The starting design is a nanobody that lies across a largely helical face of its target, a DUF7426 domain-containing protein from an unclassified Curtobacterium.

Target: MTFRDYYELADPLVLPIRGKGYEIPPATASAVVRYRKYQGLIERLQAGEEGVVITDADRITDDEYQRMFLGSALDEMRADGIHPGVIEHAATTAMGDAMAGREVAERMWNSIDPKASKPEPTPAPETDSTPSPSTDEATTTS

Starting design: QVQLQESGGGLVQPGGSLRLSCAASGTSLGRNLMGWYRQAPGKERELVASIDFIESTTYAESVEGRFTISRDNVKNTLYLQMNSLKPEDTAMYYCRDYVSGSWGQGTQVTVSS

Structure prediction before any mutation:
Amino acid sequence: MTFRDYYELADPLVLPIRGKGYEIPPATASAVVRYRKYQGLIERLQAGEEGVVITDADRITDDEYQRMFLGSALDEMRADGIHPGVIEHAATTAMGDAMAGREVAERMWNSIDPKASKPEPTPAPETDSTPSPSTDEATTTS
Amino acid sequence: QVQLQESGGGLVQPGGSLRLSCAASGTSLGRNLMGWYRQAPGKERELVASIDFIESTTYAESVEGRFTISRDNVKNTLYLQMNSLKPEDTAMYYCRDYVSGSWGQGTQVTVSS
């Protein structure tokens, strides 16, 4: 049995914004644990569980969230004047990478399409009997 | 203070399409569990579609394959693309943020031949 070099397994998240690749430090174990606890509380609320309380200690501010998932890249993006909405999208993508893996993060990053925000009617896959594979954009959980 | 504002409803013929929008302030939609609900006259509000923290989606059986939920984290806006609309889709449509428990005021969709 052979242990592979850790750096052969490393695969840093790099987010391209205005032609510059921002390398995102891995989220810390404490950030991941904190966010999983928060997700669990929200999922219990969605399930209709009574008595679920989100305390002030459970809440995560926008700045805390961005710091948790972007680390030092947050400072770099701010110094470069990146739009706050783009920074939030980057933080959310990094969260997806940390919580659910690279394929999920790629889908989340690419879910913002400038053409998709225009008001244009497009043919959509439809029908009650459609094969599941026909919904290859924006949809599948893998 | 979370505020949600729906728009994009209207009158449309059967088979037509509409795109609903839900603009949010006071929260970031990208990290929230969000949903679209609808309420027809005399009926209870029912879930139509939801999108979770990692953009995993669910749909009511009656709309699957016709409706698509999505969001734009840059614009902080939730969307519902509604295609192949049927008279049965006539309802007031609401967005919900499960984090705050907030609802929008709704936007009317009327599908009439």

Residues are numbered sequentially along each chain, without an antibody numbering scheme. In CDR1, S28 hydrogen-bonds to target E88, R31 forms a salt bridge with target D62, and L33 rests against target I42 and Q46. In CDR2, F53 meets target Q39 and I42, I54 meets target A100, and E55 reaches target M108 and S111. CDR3 sets Y98 against target Q46 and V99 against target Y38 and I42, while framework residues 72 to 74 lie around target H89 and I112.

All structures and binding outcomes here are computational estimates, and none has been measured. Each design alters the working design, the best one so far.

## Design 1: R31S, L33M, F53L, Y98R

For this variant, binding probably deteriorates sharply. No reliable pose emerges, so the four changes cannot be separated. One plausible cost is that serine lacks the reach and charge that let R31 pair with target D62.

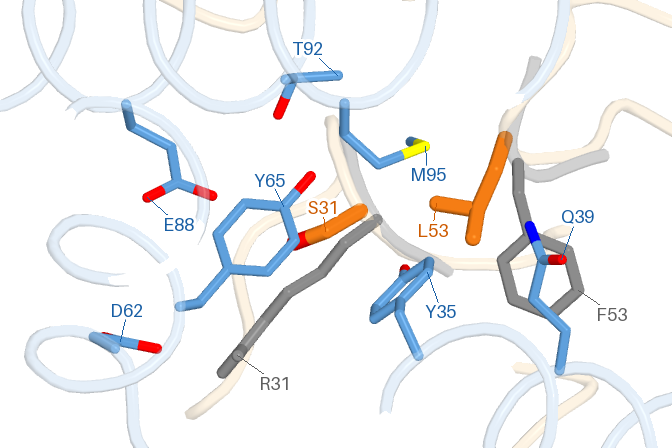
R31S and F53L, laid onto the earlier pose near target Y35, Q39 and D62, with old side chains gray, new ones orange and target residues blue. In every panel, a dashed line is a polar contact in that particular model; the description keeps to bonds found in a majority of the models.

## Design 2: L33N

When L33N is introduced, predicted binding improves. Asparagine keeps leucine's contacts with target I42 and Q46 and adds a hydrogen bond to Q46, suggesting that an amide suits this partly polar site. The binder shifts and R31 loses its bond to the target T61 backbone, but this becomes the working design.

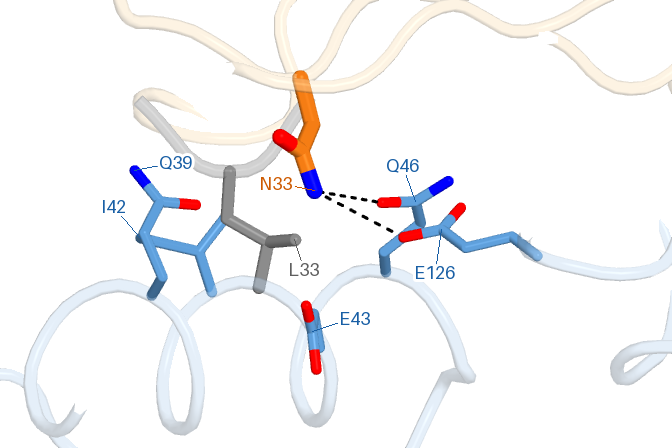
L33N beside target Q39, I42, E43 and Q46.

## Design 3: S28T, I54L

Were the binder to take on these changes, the expected result would be essentially unchanged binding. T28 still touches target E88 but loses the hydrogen bond, while L54 reaches target M95 as well as A100. The effects may cancel or both be small, and neither change is kept.

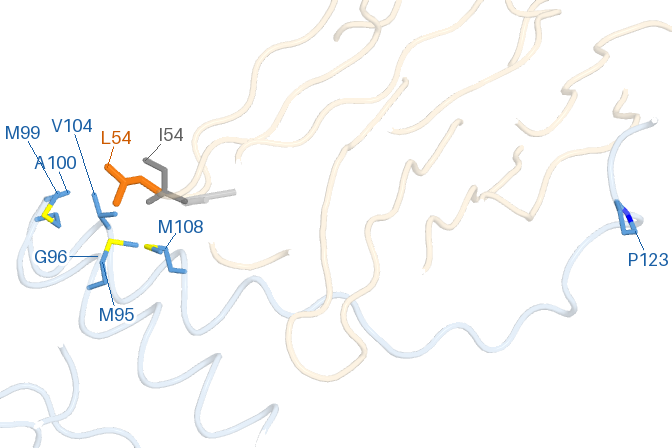
I54L near target M95, M99 and A100.

## Design 4: R31F, S50T, S56H, T57S

This variant is predicted to engage the target far less strongly than the working design, and it has no dependable pose. The three CDR2 residues made little or no contact, whereas R31 now bridges to both target D62 and E88. Replacing its charge with a phenyl ring is the likeliest cause, though that change is not isolated.

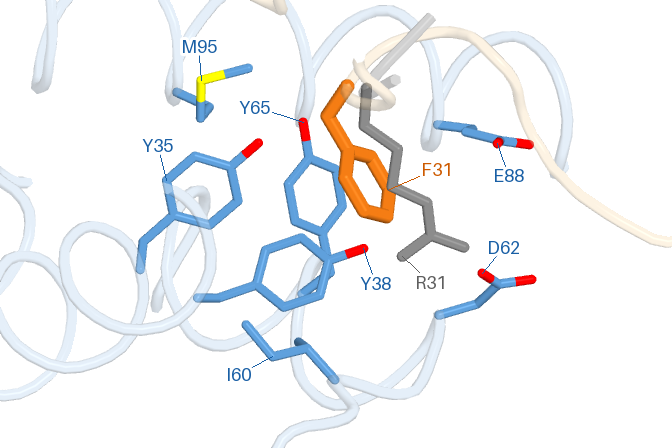
R31F near target Y35, D62, Y65 and E88.

## Design 5: N33D

After N33D, the binder shows a large loss in predicted affinity, and its placement becomes uncertain. Aspartate has nearly asparagine's shape, but it cannot donate a side-chain hydrogen bond to target Q46, and it brings negative charge near target E43. Since neutral leucine was tolerated here, charge is the more likely problem.

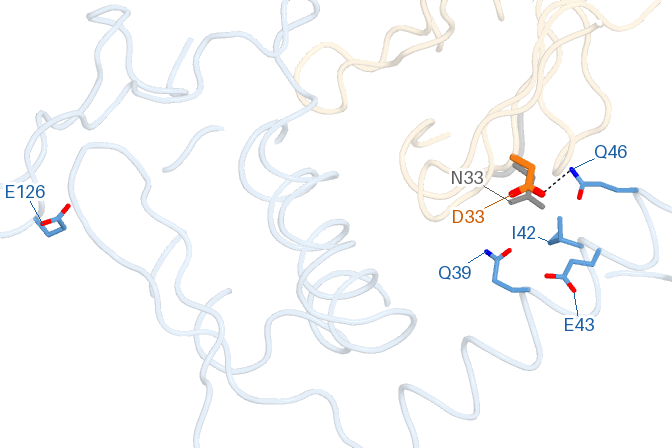
N33D beside target Q39, E43 and Q46.

## Design 6: F53L, R96F

F53L with R96F versus the working design: much weaker in prediction, with no settled pose. The F53 ring now lies against target Y35, Q39, M95 and M99, a surface leucine may cover poorly. R96 in CDR3 has no lasting target contact, but replacing it could disturb the loop.

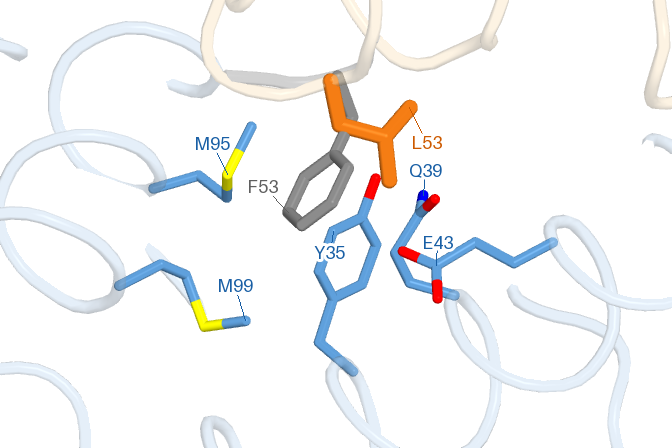
F53L, laid onto the earlier pose near target Y35, Q39, M95 and M99.

## Design 7: I54L, Y98F

For this variant, binding probably persists about unchanged. L54 touches target A100 as isoleucine did, and F98 preserves the contact with target Q46, so the tyrosine hydroxyl appears dispensable. The working design stays as it is.

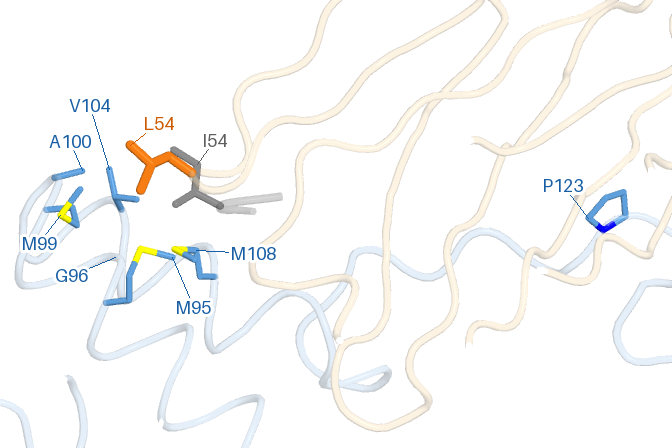
I54L near target M95, A100 and V104.

## Design 8: S28G, E55L

When these changes are introduced, modelled binding improves. G28 gives up the contact with target E88, while L55 lies against target R107 as well as M108. Leucine plausibly suits methionine and the hydrocarbon stem of arginine, although glycine may also help by freeing CDR1. The pose shifts, costing R31 its backbone hydrogen bonds and bringing binder D52 close to the like-charged target E43. Both changes are carried forward.

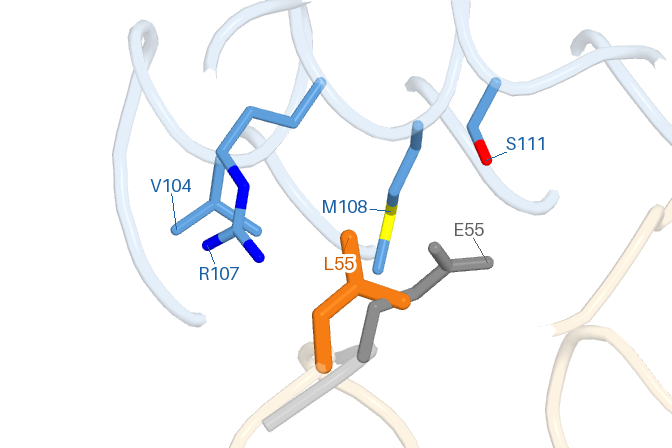
E55L beside target V104, R107, M108 and S111.

## Design 9: N33L, F53E, L55W, Y98F

Were the binder to take on this set, the predicted result would be a large loss of binding. L33 cannot hydrogen-bond to target Q46, and F98 slips away from that residue. E53 bonds to target Q39 but leaves Y35 and M99, while W55 trades target R107 for H89 and S111. The new contacts apparently fail to repay the lost ones.

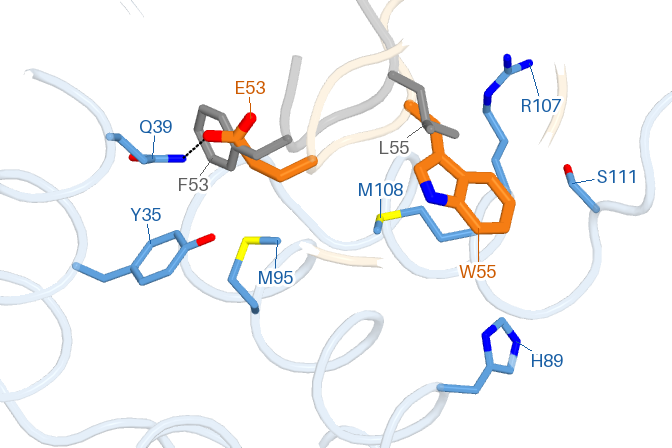
F53E and L55W with target Q39, H89, M95, M108 and S111.

## Design 10: F53L, L55I

This variant is expected to engage the target much less strongly, and no convincing complex forms. Leucine again replaces the ring against target Y35 and M99, while isoleucine's earlier branch may fit poorly against target R107 and M108. F53L has repeatedly accompanied a steep decline, but always alongside other changes.

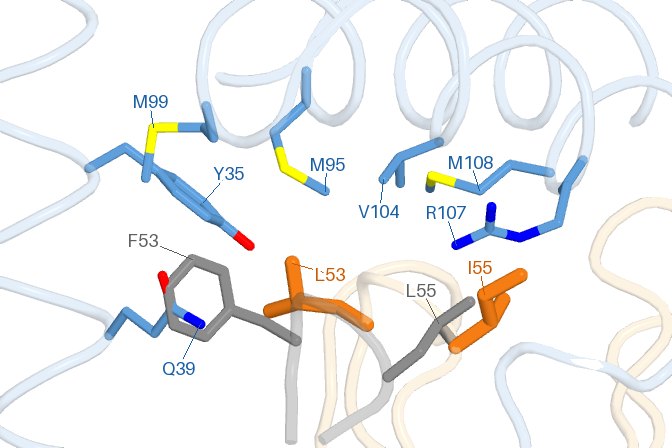
F53L and L55I near target Y35, M99, R107 and M108.

## Design 11: N33L, L55G

After these changes, computed affinity falls far below that of the working design. L33 touches target I42 and Q46 without a hydrogen bond, and G55 has no side chain to offer target R107 and M108. Design 2 already favored asparagine over leucine, and the empty space at 55 probably adds to the loss.

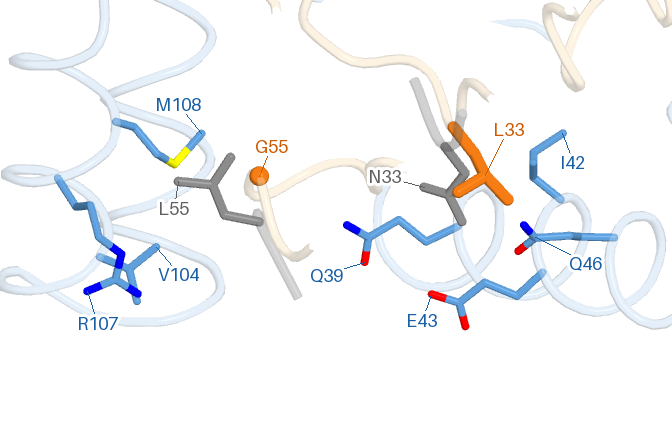
N33L and L55G with target I42, Q46, R107 and M108.

## Design 12: I54M

I54M versus the working design: predicted to be weaker. Methionine leaves target A100 for M95 and M108, and in the shifted pose L55 loses target R107. Other contacts form elsewhere, so the explanation is incomplete, but this flexible chain may seat CDR2 less well.

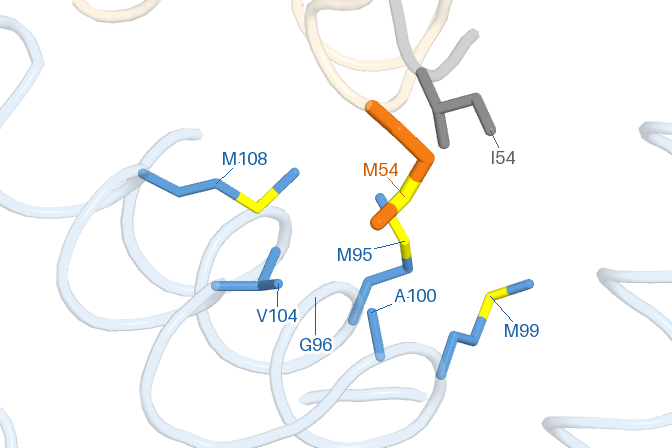
I54M among target M95, A100 and M108.

## Design 13: F53Y, Y98Q

For this variant, binding probably stays about level. Y53 retains the ring's contacts with target Y35, Q39, M95 and M99. Q98 stays against target Q46 and adds a hydrogen bond involving backbone, while N33 loses target I42. Both substitutions seem tolerated, but neither is adopted.

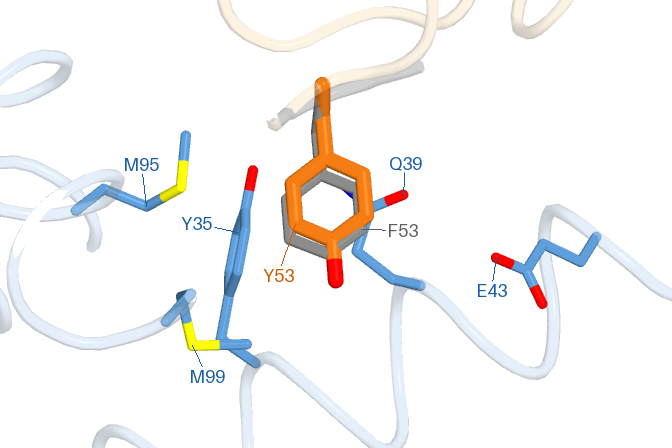
F53Y against target Y35, Q39, M95 and M99.

## Design 14: T27N, R31D

When this pair is introduced, predicted binding declines steeply and the pose becomes unreliable. T27 only grazed target D62, whereas R31 formed salt bridges with target D62 and E88. Aspartate would turn that attraction into repulsion, making it the more probable cause.

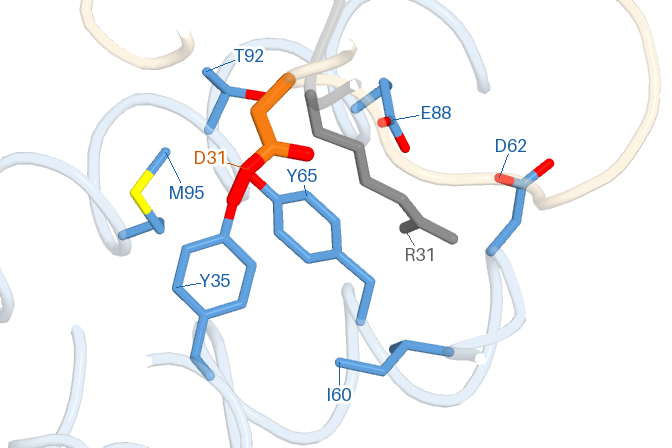
R31D near target D62, Y65 and E88.

## Design 15: Y98F, V99N

Were the binder to take on these CDR3 changes, the expected result would be improved binding. F98 and N99 keep their predecessors' partners, target Q46 and I42, while R31 regains backbone hydrogen bonds with target Y35 and Q39. Y98F brought no evident gain in design 7, which hints at V99N, but the local contacts do not explain the improvement. Both changes enter the working design.

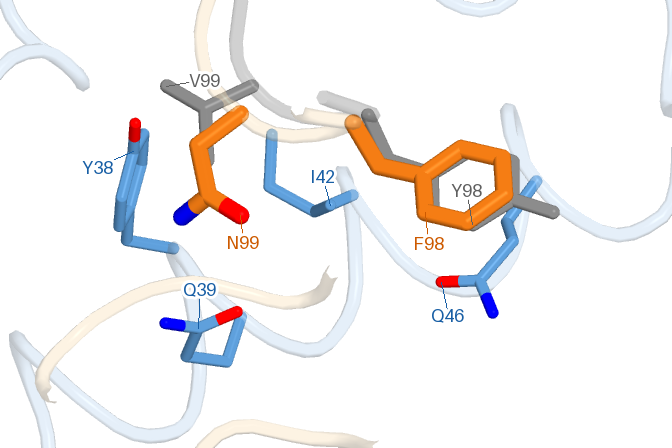
V99N and Y98F with target Y38, I42 and Q46.

## Design 16: D52N, L55G, F98Y, N99V

This variant is predicted to engage the target far less strongly. N52 removes the like-charge pairing with target E43 but makes no lasting contact, and G55 abandons target V104, R107 and M108. The CDR3 changes reverse design 15, and framework R19 loses a salt bridge with target D113. These losses probably outweigh any relief from neutralizing position 52.

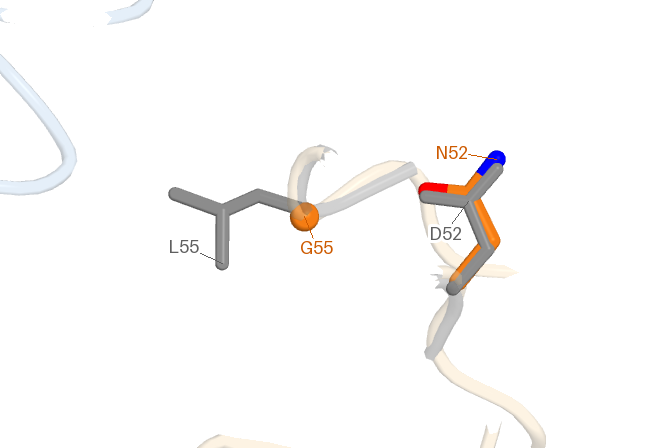
L55G and D52N, with the old binder laid onto the new pose and no target residue near enough to draw.

## Design 17: D52N, F53P, I54F, T58K

After these changes, the binder shows a gain in predicted affinity. N52 now hydrogen-bonds to target E43. P53 touches only target Q39, but F54 spreads across target Q39, M95, G96, M99, A100 and V104, apparently taking over much of the former ring's role. K58 makes no lasting contact. In the shifted pose, N33 adds hydrogen bonds to target Q39 and E43, and S50 bonds to target Q46. No single change can be credited, and all four are kept.

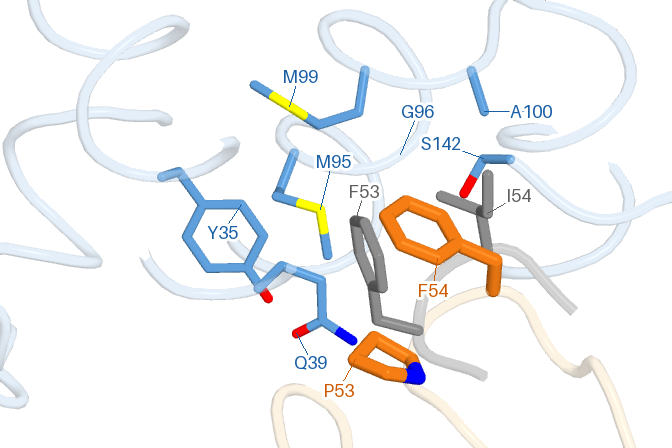
I54F and F53P with target Q39, M95, G96, M99 and A100.

## What this target wants

Design 17 is the best overall, with a confidently modelled interface and predicted binding far stronger than at the start. It carries S28G, L33N, D52N, F53P, I54F, E55L, T58K, Y98F and V99N.

Final design: QVQLQESGGGLVQPGGSLRLSCAASGTGLGRNNMGWYRQAPGKERELVASINPFLSTKYAESVEGRFTISRDNVKNTLYLQMNSLKPEDTAMYYCRDFNSGSWGQGTQVTVSS

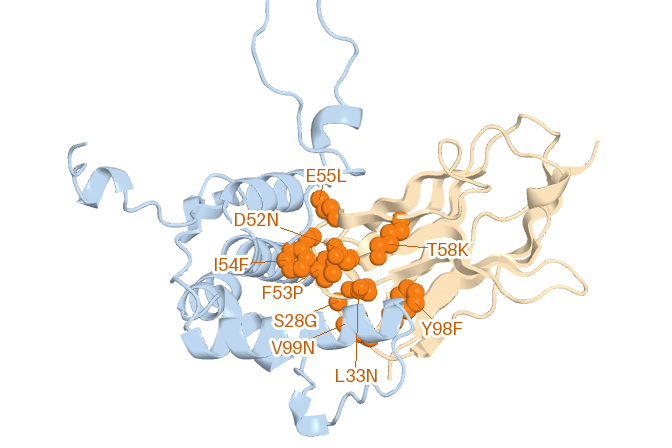
The final complex, with the target pale blue, the binder pale orange and side chains that differ from the start shown as orange spheres.

The predictions favor arginine at binder position 31, paired with target D62 and E88, and neutral hydrogen-bonding side chains at 33, 50 and 52, facing target Q39, E43 and Q46. They favor an aromatic ring in CDR2 over target M95 and M99, supplied from 53 or, with proline there, from 54. Leucine at 55 suits target R107 and M108.

In CDR3, position 98 tolerates phenylalanine, tyrosine or glutamine against target Q46, and N99 ends up bonded to target Y38 and the R59 backbone. Framework residues 72 to 74 complete the interface around target H89 and I112, though they were never varied.

The clearest things to avoid are aspartate at 33 and methionine at 54, each unfavorable on its own. On evidence from combined changes, the predictions also disfavor replacing R31, putting leucine or glutamate at 53, and putting glycine, isoleucine or tryptophan at 55.